# Mutating an antibody Fv against a DUF7803 domain-containing protein

The target is a DUF7803 domain-containing protein from Pentapetalae: MPLDLAKERASQLESETTTLDRRLILASGIEGAEGFRQRWSLHGRLTDTKKRLEALKQGLENRKNKDNITASIKALTTRKWFFW

The starting Fv, with VH and VL each numbered sequentially: VH: QVQLVQSGAEVKKPGASVKVSCKASGYDIKFYAMHWVRQAPGQGLEWMGTIDPILRTINYAQKFQGRVSMTRDTSTSTVYMELSSLRYEDTAVYYCARLNVYRSDSDSDDDDDDEDYWGQGTLVTVSS VL: QSVLTQPASVSGSPGQSITISCTGTSSDVGALDFLSWYQQHPGKAPKLMIYEATKRASGVSSRFSGSKSGNTASLTISGLQAEDEADYYCFSLASNNIFVFGGGTKLTVL

In silico complex, binder last:
Amino acid sequence: MPLDLAKERASQLESETTTLDRRLILASGIEGAEGFRQRWSLHGRLTDTKKRLEALKQGLENRKNKDNITASIKALTTRKWFFW
Amino acid sequence: QVQLVQSGAEVKKPGASVKVSCKASGYDIKFYAMHWVRQAPGQGLEWMGTIDPILRTINYAQKFQGRVSMTRDTSTSTVYMELSSLRYEDTAVYYCARLNVYRSDSDSDDDDDDEDYWGQGTLVTVSS
Amino acid sequence: QSVLTQPASVSGSPGQSITISCTGTSSDVGALDFLSWYQQHPGKAPKLMIYEATKRASGVSSRFSGSKSGNTASLTISGLQAEDEADYYCFSLASNNIFVFGGGTKLTVL
């Protein structure tokens, strides 16, 4: 997955998490079996969304660490040439 | 290959506390609730409470309010249940369990979420 | 006292069908969509048999079936066998994120 697409997807999942959290709060105000059915459905969706977001964030962090190592090596190589 | 392994049997005196551990492997405890269930000798199953990381809630059966504490340590993949002010009637086998109670069933293809996983049980004996 | 009421015992002969009932006594338990049935043999942890009132857990014999009507859920065991002799518990949501077990039913196979 391209980096720009991964960042956009992470933003979408964060927004979805926020929406689902808000809907859970609203459903907690509904009494009885209907409130429970709504919370049950939202719980499953929120679980899946949070799992996907965690996996994607880990992937983005791994790319960032790789890029930082590459940049550090490149900077050390370029500095050698400047002493001439 | 989800597995829940509990700490060993304990003997406690009335008024003491006990802390039972439940080490999870094969899944990430950040995404699943853990239930605690006990069973006194010759008696039925009794739900004690749930720690739910998705709802960010801890709910206890009213009978145990004020005496029970459920916590987790994600770095060791371990969930804990502590019961204080022990009485003779607290003698029981204590189970941790990941129960199939929060999965929406809209024709899901994920077979792992329709299964329960139970620890082996921890006998706590309250005796003078 | 459980808000889920089960008979204390039931019995049947090999090859017969038996039914164990579980009746809710509060409005939250009336949402039996989230009711499970557990089988427990002596000295062992409970085994999930039925979830969401009617769905059979993985590896459970088709002799076991769950149903619901009104505030009552039922576990039916057809073709009764000696190994079915065990304690059976219903388990359900009782109120806002509070769960409860039924009192349990001892099944004796005569």

All structures and outcomes here come from computation rather than experiment.

## Step 1: CDR-H3 and CDR-L3

Do VH Asn100Arg and Asp105Ser, together with VL Leu93Pro and Ile98Thr, leave binding intact? Yes, and they are predicted to improve it, so all four enter the running best.

Only VL position 93 touches the target consistently, and proline rests against target Phe36 just as leucine did. Nearby, VH Val101 stops packing against target Trp40. These contacts do not explain the gain, and no single mutation can take the credit.

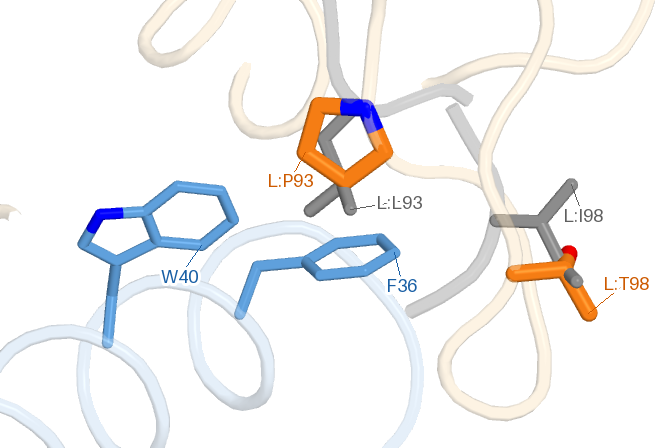
VL Leu93Pro and Ile98Thr are shown with target Phe36 and Trp40, with old side chains gray, new ones orange and target residues blue. Each close-up shows one of several predicted models, with close polar atoms joined by dashes; the text goes by what most predictions agree on, which may be fewer bonds.

## Step 2: VL position 31

Does VL Ala31Tyr weaken or strengthen the grip on the target? It strengthens the predicted grip and joins the running best.

Alanine in this CDR-L1 position only grazes target Phe36. Tyrosine reaches Gly32, Ala33 and Phe36, where a target loop meets a helix. Glycine and alanine leave room for a large neighbor, so the ring probably helps by covering a nonpolar patch that a methyl group cannot span.

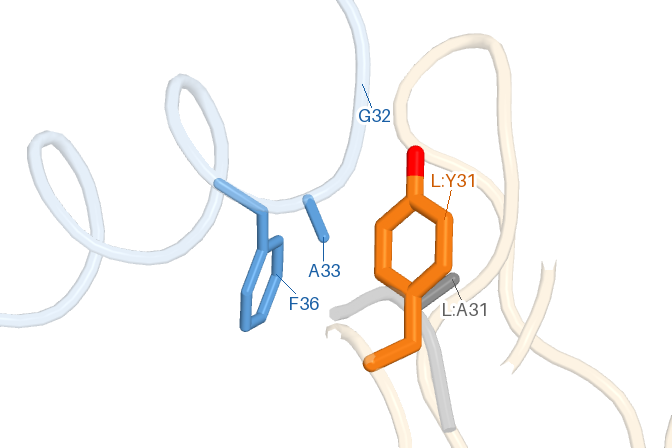
VL Ala31Tyr is shown with target Gly32, Ala33 and Phe36.

## Step 3: VH position 105

Is VH Ser105Tyr worth pursuing? No, it is predicted to bind worse than the running best and is dropped.

Neither side chain makes a lasting target contact from this CDR-H3 position. Elsewhere, VH Arg103 comes to rest against target Asp48, while VH Arg56 loses its salt bridge to target Asp21. The bulky ring may disturb the loop, but the cause is uncertain.

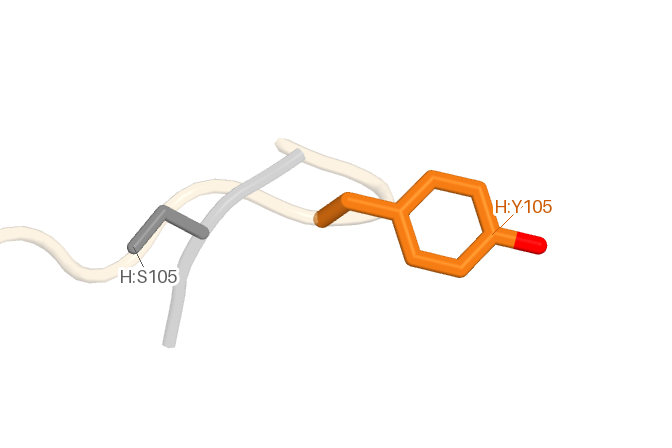
VH Ser105Tyr is shown with no target residue close enough to draw.

## Step 4: VH position 115

Is binding up, down or flat after VH Glu115Phe? Flat, by prediction, and the running best keeps glutamate.

Neither residue engages the target from this part of CDR-H3. Trading a charge for an aromatic ring is a big chemical change, but it seems to matter little without a partner across the interface.

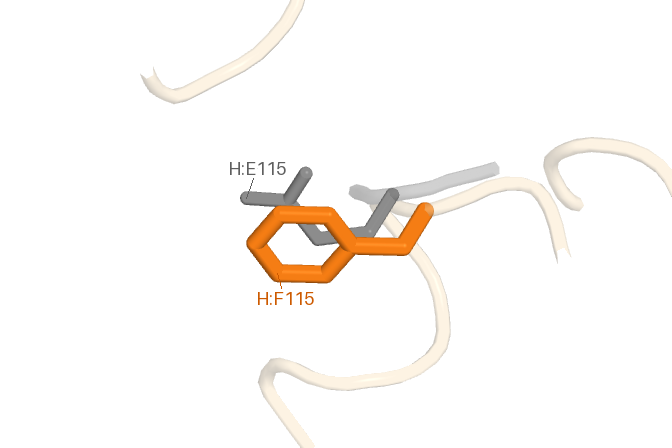
VH Glu115Phe is shown with no target residue nearby.

## Step 5: Mutations across four loops

Do VH Arg56Ser and Tyr102Met, with VL Gly30Trp and Asn97Asp, leave binding intact? No, they impair predicted binding, and none is kept.

In CDR-H2, VH Ser56 gives up the salt bridge to target Asp21 but also ends arginine's close approach to the like charge of target Lys50. VH Met102 packs against target Trp40, as tyrosine did. VL Trp30 lies against target Ala33, where glycine only brushed Ala33 and Arg37. VL Asp97 turns a hydrogen bond with target Arg39 into a salt bridge. Several of these changes look attractive, and the contacts do not reveal which one costs the design.

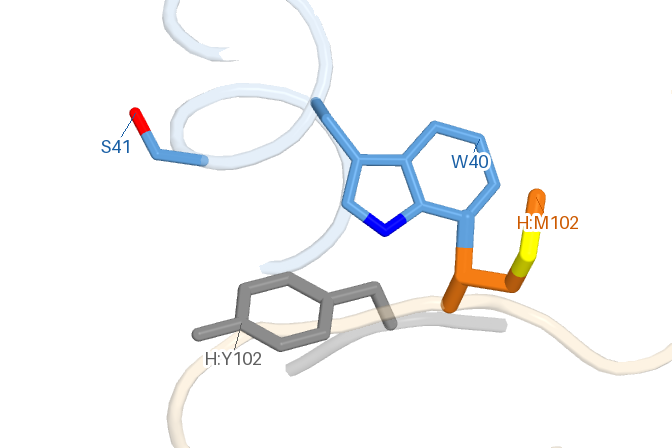
VH Tyr102Met is shown with target Trp40 and Ser41.

## Step 6: VL position 31

Does VL Tyr31Lys weaken or strengthen the grip? It weakens the modelled grip, so the running best keeps tyrosine.

Lysine holds none of the ring's contacts with target Gly32, Ala33 and Phe36. VL Phe34 also comes away from Phe36, while VL Asn97 and Phe99 pick up packing against target Phe36 and Trp40, respectively. A flexible, charged side chain appears to be a poor cover for this nonpolar patch.

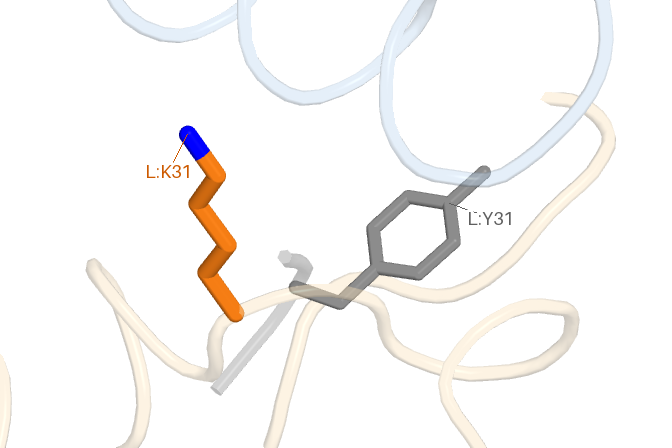
VL Tyr31Lys is shown with the old binder laid onto the new pose and no target residue close enough to draw.

## Step 7: CDR-H1, CDR-H2 and CDR-L2

Is a variant with VH Phe31Tyr, Tyr32Val and Ile54Thr plus VL Glu52Ala worth pursuing? No, it is predicted to bind far worse and is discarded.

In the running best, VH Phe31 lies against target Lys50, Lys51 and Glu54, and VH Tyr32 both packs against and hydrogen-bonds to Lys51. VH Ile54 covers target His43, Leu46 and Thr47, while VL Glu52 skims target Trp40. The variant cannot be placed reliably on the target, so its contacts are unknown. Altering three residues that hold the same helix may be too much at once, though none can be singled out.

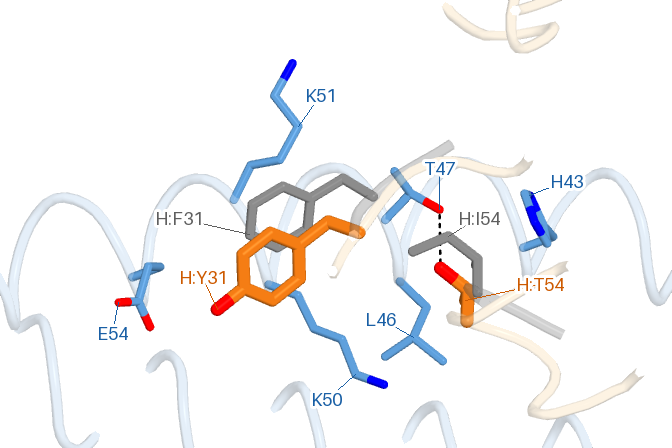
VH Ile54Thr and Phe31Tyr are shown with target His43, Leu46, Thr47, Lys50, Lys51 and Glu54.

## Step 8: VL position 93

Is binding up, down or flat after VL Pro93Leu? The prediction is flat, and proline stays.

Both nonpolar side chains sit against target Phe36. Other contacts shuffle. VL Tyr31 leaves Phe36, VL Asn97 loses its hydrogen bond to target Arg39, and VH Asp113 loses a salt bridge to target Lys51. VL Asp28 gains a hydrogen bond to the target's Ala33 backbone, while VH Asp28 and Arg103 approach like charges. Since restoring leucine changes so little overall, proline may not have driven the gain in step 1.

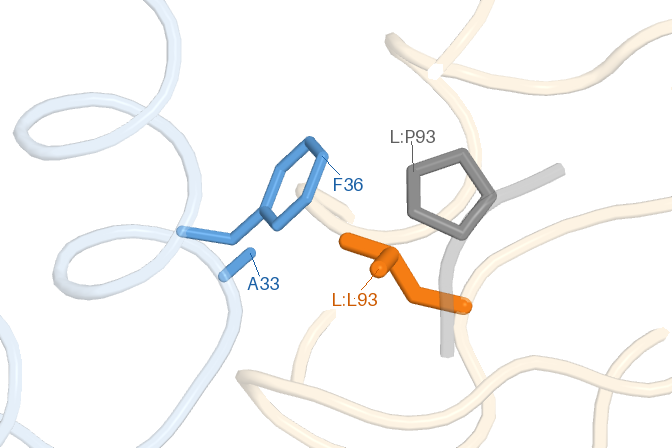
VL Pro93Leu is shown with target Ala33 and Phe36.

## Step 9: Three tyrosine positions and VL position 93

Do VH Tyr102Gln and VL Tyr31Ile, Phe34Tyr and Pro93Asn leave binding intact? No, predicted binding suffers, and the running best is unchanged.

VH Gln102 still meets target Trp40, and VL Asn93 still meets target Phe36. However, VL Ile31 touches only Ala33 of the three target residues that tyrosine covered. VL Tyr34 keeps target Phe36 and Arg37 but loses Trp40. Thinner packing across this surface is a plausible cause, although the mutations cannot be judged separately.

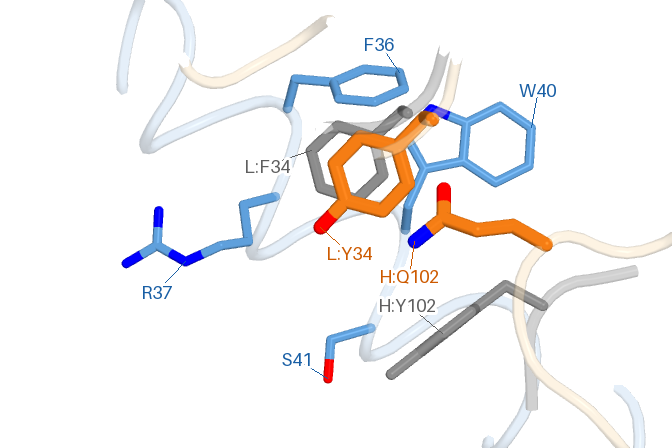
VL Phe34Tyr and VH Tyr102Gln are shown with target Phe36, Arg37, Trp40 and Ser41.

## Step 10: VH position 56

Does VH Arg56Gly weaken or strengthen the grip? Neither: the computed grip is essentially unchanged, and arginine is retained.

Glycine removes both the salt bridge to target Asp21 and the unfavorable approach to target Lys50, so the two effects may cancel. Losing this salt bridge is therefore unlikely to explain steps 3 and 5 by itself.

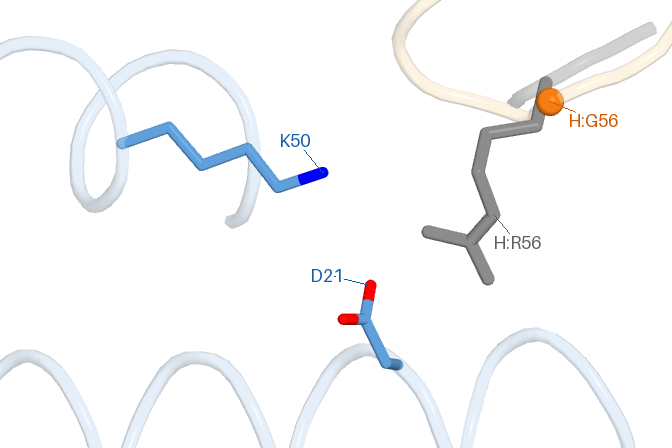
VH Arg56Gly is shown with target Asp21 and Lys50.

## Step 11: VL position 93

Is VL Pro93Arg worth pursuing? No, it is expected to bind far worse, so it is not carried forward.

Arginine still packs against target Phe36, and VH Ser104 even gains a hydrogen bond to target Ser41, so the contacts alone do not account for the drop. Proline and leucine both work here, which suggests that a long, positively charged side chain is hard to accommodate beside the target's ring.

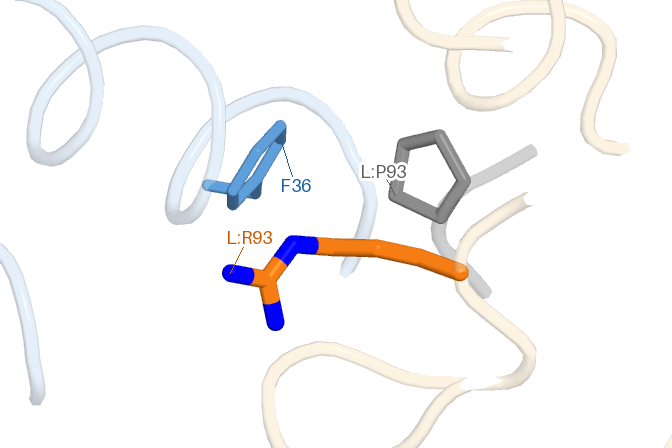
VL Pro93Arg is shown with target Phe36.

## Step 12: VH position 102

Is binding up, down or flat after VH Tyr102Ala? Down, in the prediction, and the running best keeps tyrosine.

Alanine still touches target Trp40, and VH Ser104 gains contact with target Arg45. Yet a methyl group offers much less surface than an aromatic ring, which may be why keeping the same partner is not enough.

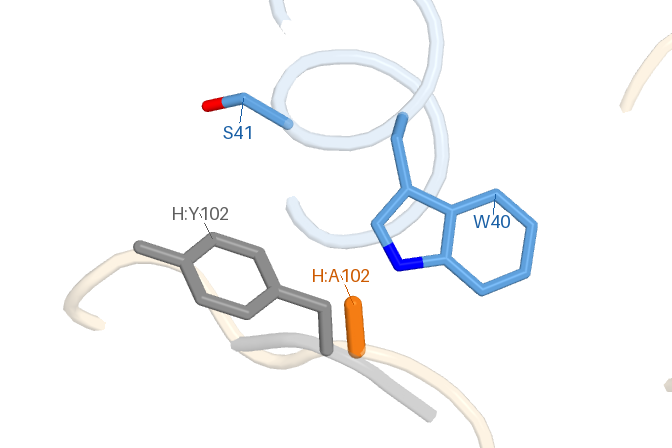
VH Tyr102Ala is shown with target Trp40 and Ser41.

## Step 13: CDR-H2, CDR-H3 and CDR-L3

Do VH Arg56Ser, Tyr102Leu and Asp110Thr, with VL Pro93Asn, leave binding intact? Yes, predicted binding is essentially untouched, and the running best stays as it is.

VH Ser56 drops both charge interactions with target Asp21 and Lys50, and VH Thr110 loses aspartate's salt bridge to target Lys51. VH Leu102 trades packing on target Trp40 for light contact with Phe36, Trp40 and His43. VL Asn93 stays against target Phe36, while VL Tyr31 slips off it. New contacts may compensate: VH Arg103 meets target Gly44, and VL Asn96 hydrogen-bonds to target Arg39 and the backbone of Ile30. In this combination, at least, VH position 102 manages without a ring.

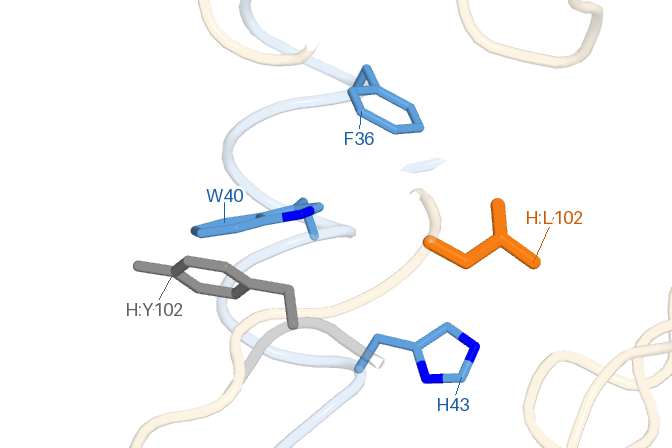
VH Tyr102Leu is shown with target Phe36, Trp40 and His43, with the old binder laid onto the new pose.

## Step 14: VL position 31

Does VL Tyr31Arg weaken or strengthen the grip? It greatly weakens the predicted grip and is set aside.

Arginine loses the packing against target Gly32, Ala33 and Phe36 and brings its positive charge close to target Arg37. Lysine lost the same packing in step 6, so the added repulsion could explain why arginine costs more.

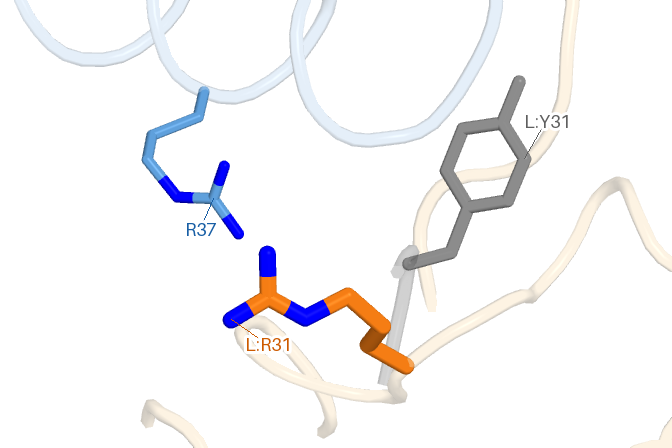
VL Tyr31Arg is shown with target Arg37, with the old binder laid onto the new pose.

## Step 15: VH position 101

Is VH Val101Ile worth pursuing? Yes, it is predicted to bind better and becomes part of the running best.

Valine only brushes target His43, whereas isoleucine's backbone hydrogen-bonds to target Trp40. Its CDR-H3 neighbors also engage more closely. VH Tyr102 gains packing against target Arg39, and VH Arg103 both packs against Trp40 and forms a backbone-to-backbone hydrogen bond with it. The extra carbon probably helps indirectly, by seating the loop better on the helix.

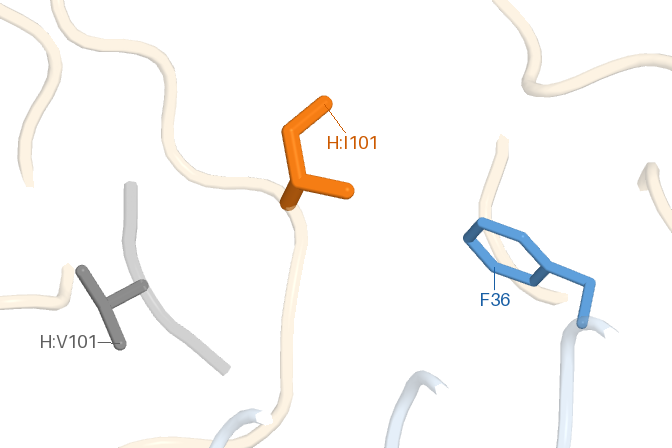
VH Val101Ile is shown with target Phe36, with the old binder laid onto the new pose.

## Step 16: CDR-H1, CDR-H3 and CDR-L2

Is binding up, down or flat after VH Phe31Tyr, Ser104Ile and Ser105Gly plus VL Glu52Ile? Predicted binding is sharply down, and none of the four is kept.

VH Tyr31 retains target Lys51 and Glu54 but loses Lys50. VH position 104 has no lasting contact before or after, and VH Gly105 gives up serine's packing against target Asp48. VL Ile52 loses both the hydrogen bond and the packing that glutamate now makes with target Trp40.

The pose shifts as well, pulling VH Tyr102 off target Phe36 and Arg39 and breaking the backbone bond between VH Arg103 and Trp40. Like step 7, this set changes both VH Phe31 and VL Glu52, but neither is tested alone.

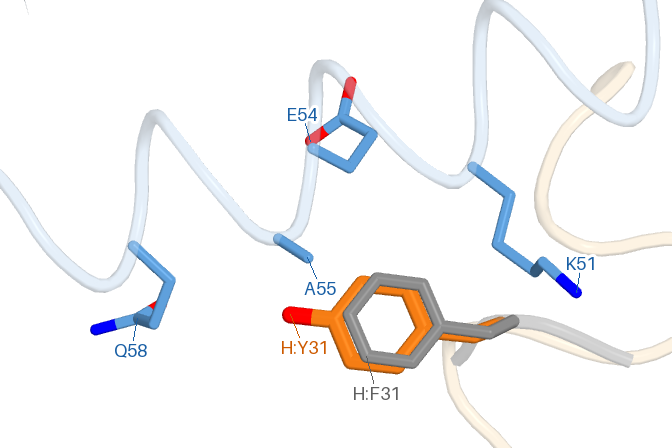
VH Phe31Tyr is shown with target Lys51, Glu54, Ala55 and Gln58.

## What this target asks of a binder

The best design overall comes from step 15 and carries VH Asn100Arg, Val101Ile and Asp105Ser with VL Ala31Tyr, Leu93Pro and Ile98Thr. It is predicted to bind far better than the starting Fv, with moderate confidence in the modelled interface.

Its sequence is: VH: QVQLVQSGAEVKKPGASVKVSCKASGYDIKFYAMHWVRQAPGQGLEWMGTIDPILRTINYAQKFQGRVSMTRDTSTSTVYMELSSLRYEDTAVYYCARLRIYRSSSDSDDDDDDEDYWGQGTLVTVSS VL: QSVLTQPASVSGSPGQSITISCTGTSSDVGYLDFLSWYQQHPGKAPKLMIYEATKRASGVSSRFSGSKSGNTASLTISGLQAEDEADYYCFSPASNNTFVFGGGTKLTVL

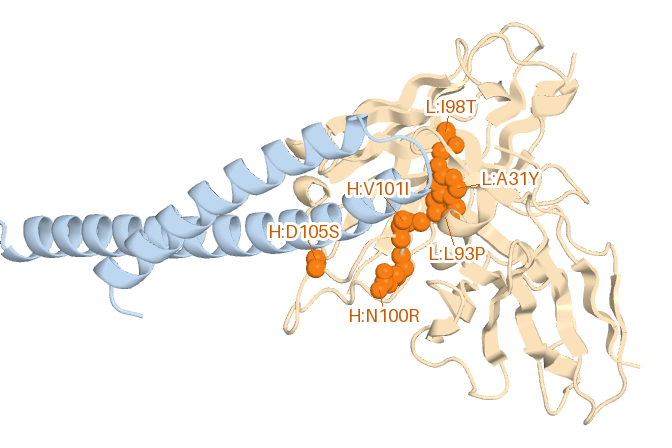
The whole final complex is shown with the target pale blue, the binder pale orange and side chains that differ from the start as orange spheres.

The predictions favor close packing around target Phe36 and Trp40. Single mutations support tyrosine at VL 31 to cover the Gly32–Ala33 patch, isoleucine over valine at VH 101, tyrosine over alanine at VH 102, and nonpolar proline or leucine at VL 93. VL Phe34 and Phe99 add further rings, while VH Arg103 and VL Glu52 hydrogen-bond to Trp40. The target's Arg37 pairs with VL Asp33, and its Arg39 with VL Asn97.

Farther along the helix, the modelled interface uses nonpolar VH Ile54 and Leu55 around target His43, with VH Asp52 supplying a hydrogen bond. Aromatic VH Phe31 and Tyr32 lie against target Lys51, and VH Lys30 pairs with target Glu54. None of these is tested alone, so their individual importance is less certain.

The predictions disfavor positive charge at VL 31, arginine at VL 93, tyrosine at VH 105, and the combinations that alter VH Phe31 and VL Glu52. They show little preference between the residues tried alone at VH 56 and 115. Overall, they favor a snug fit to the target's aromatic surface over adding bulk or charge for its own sake.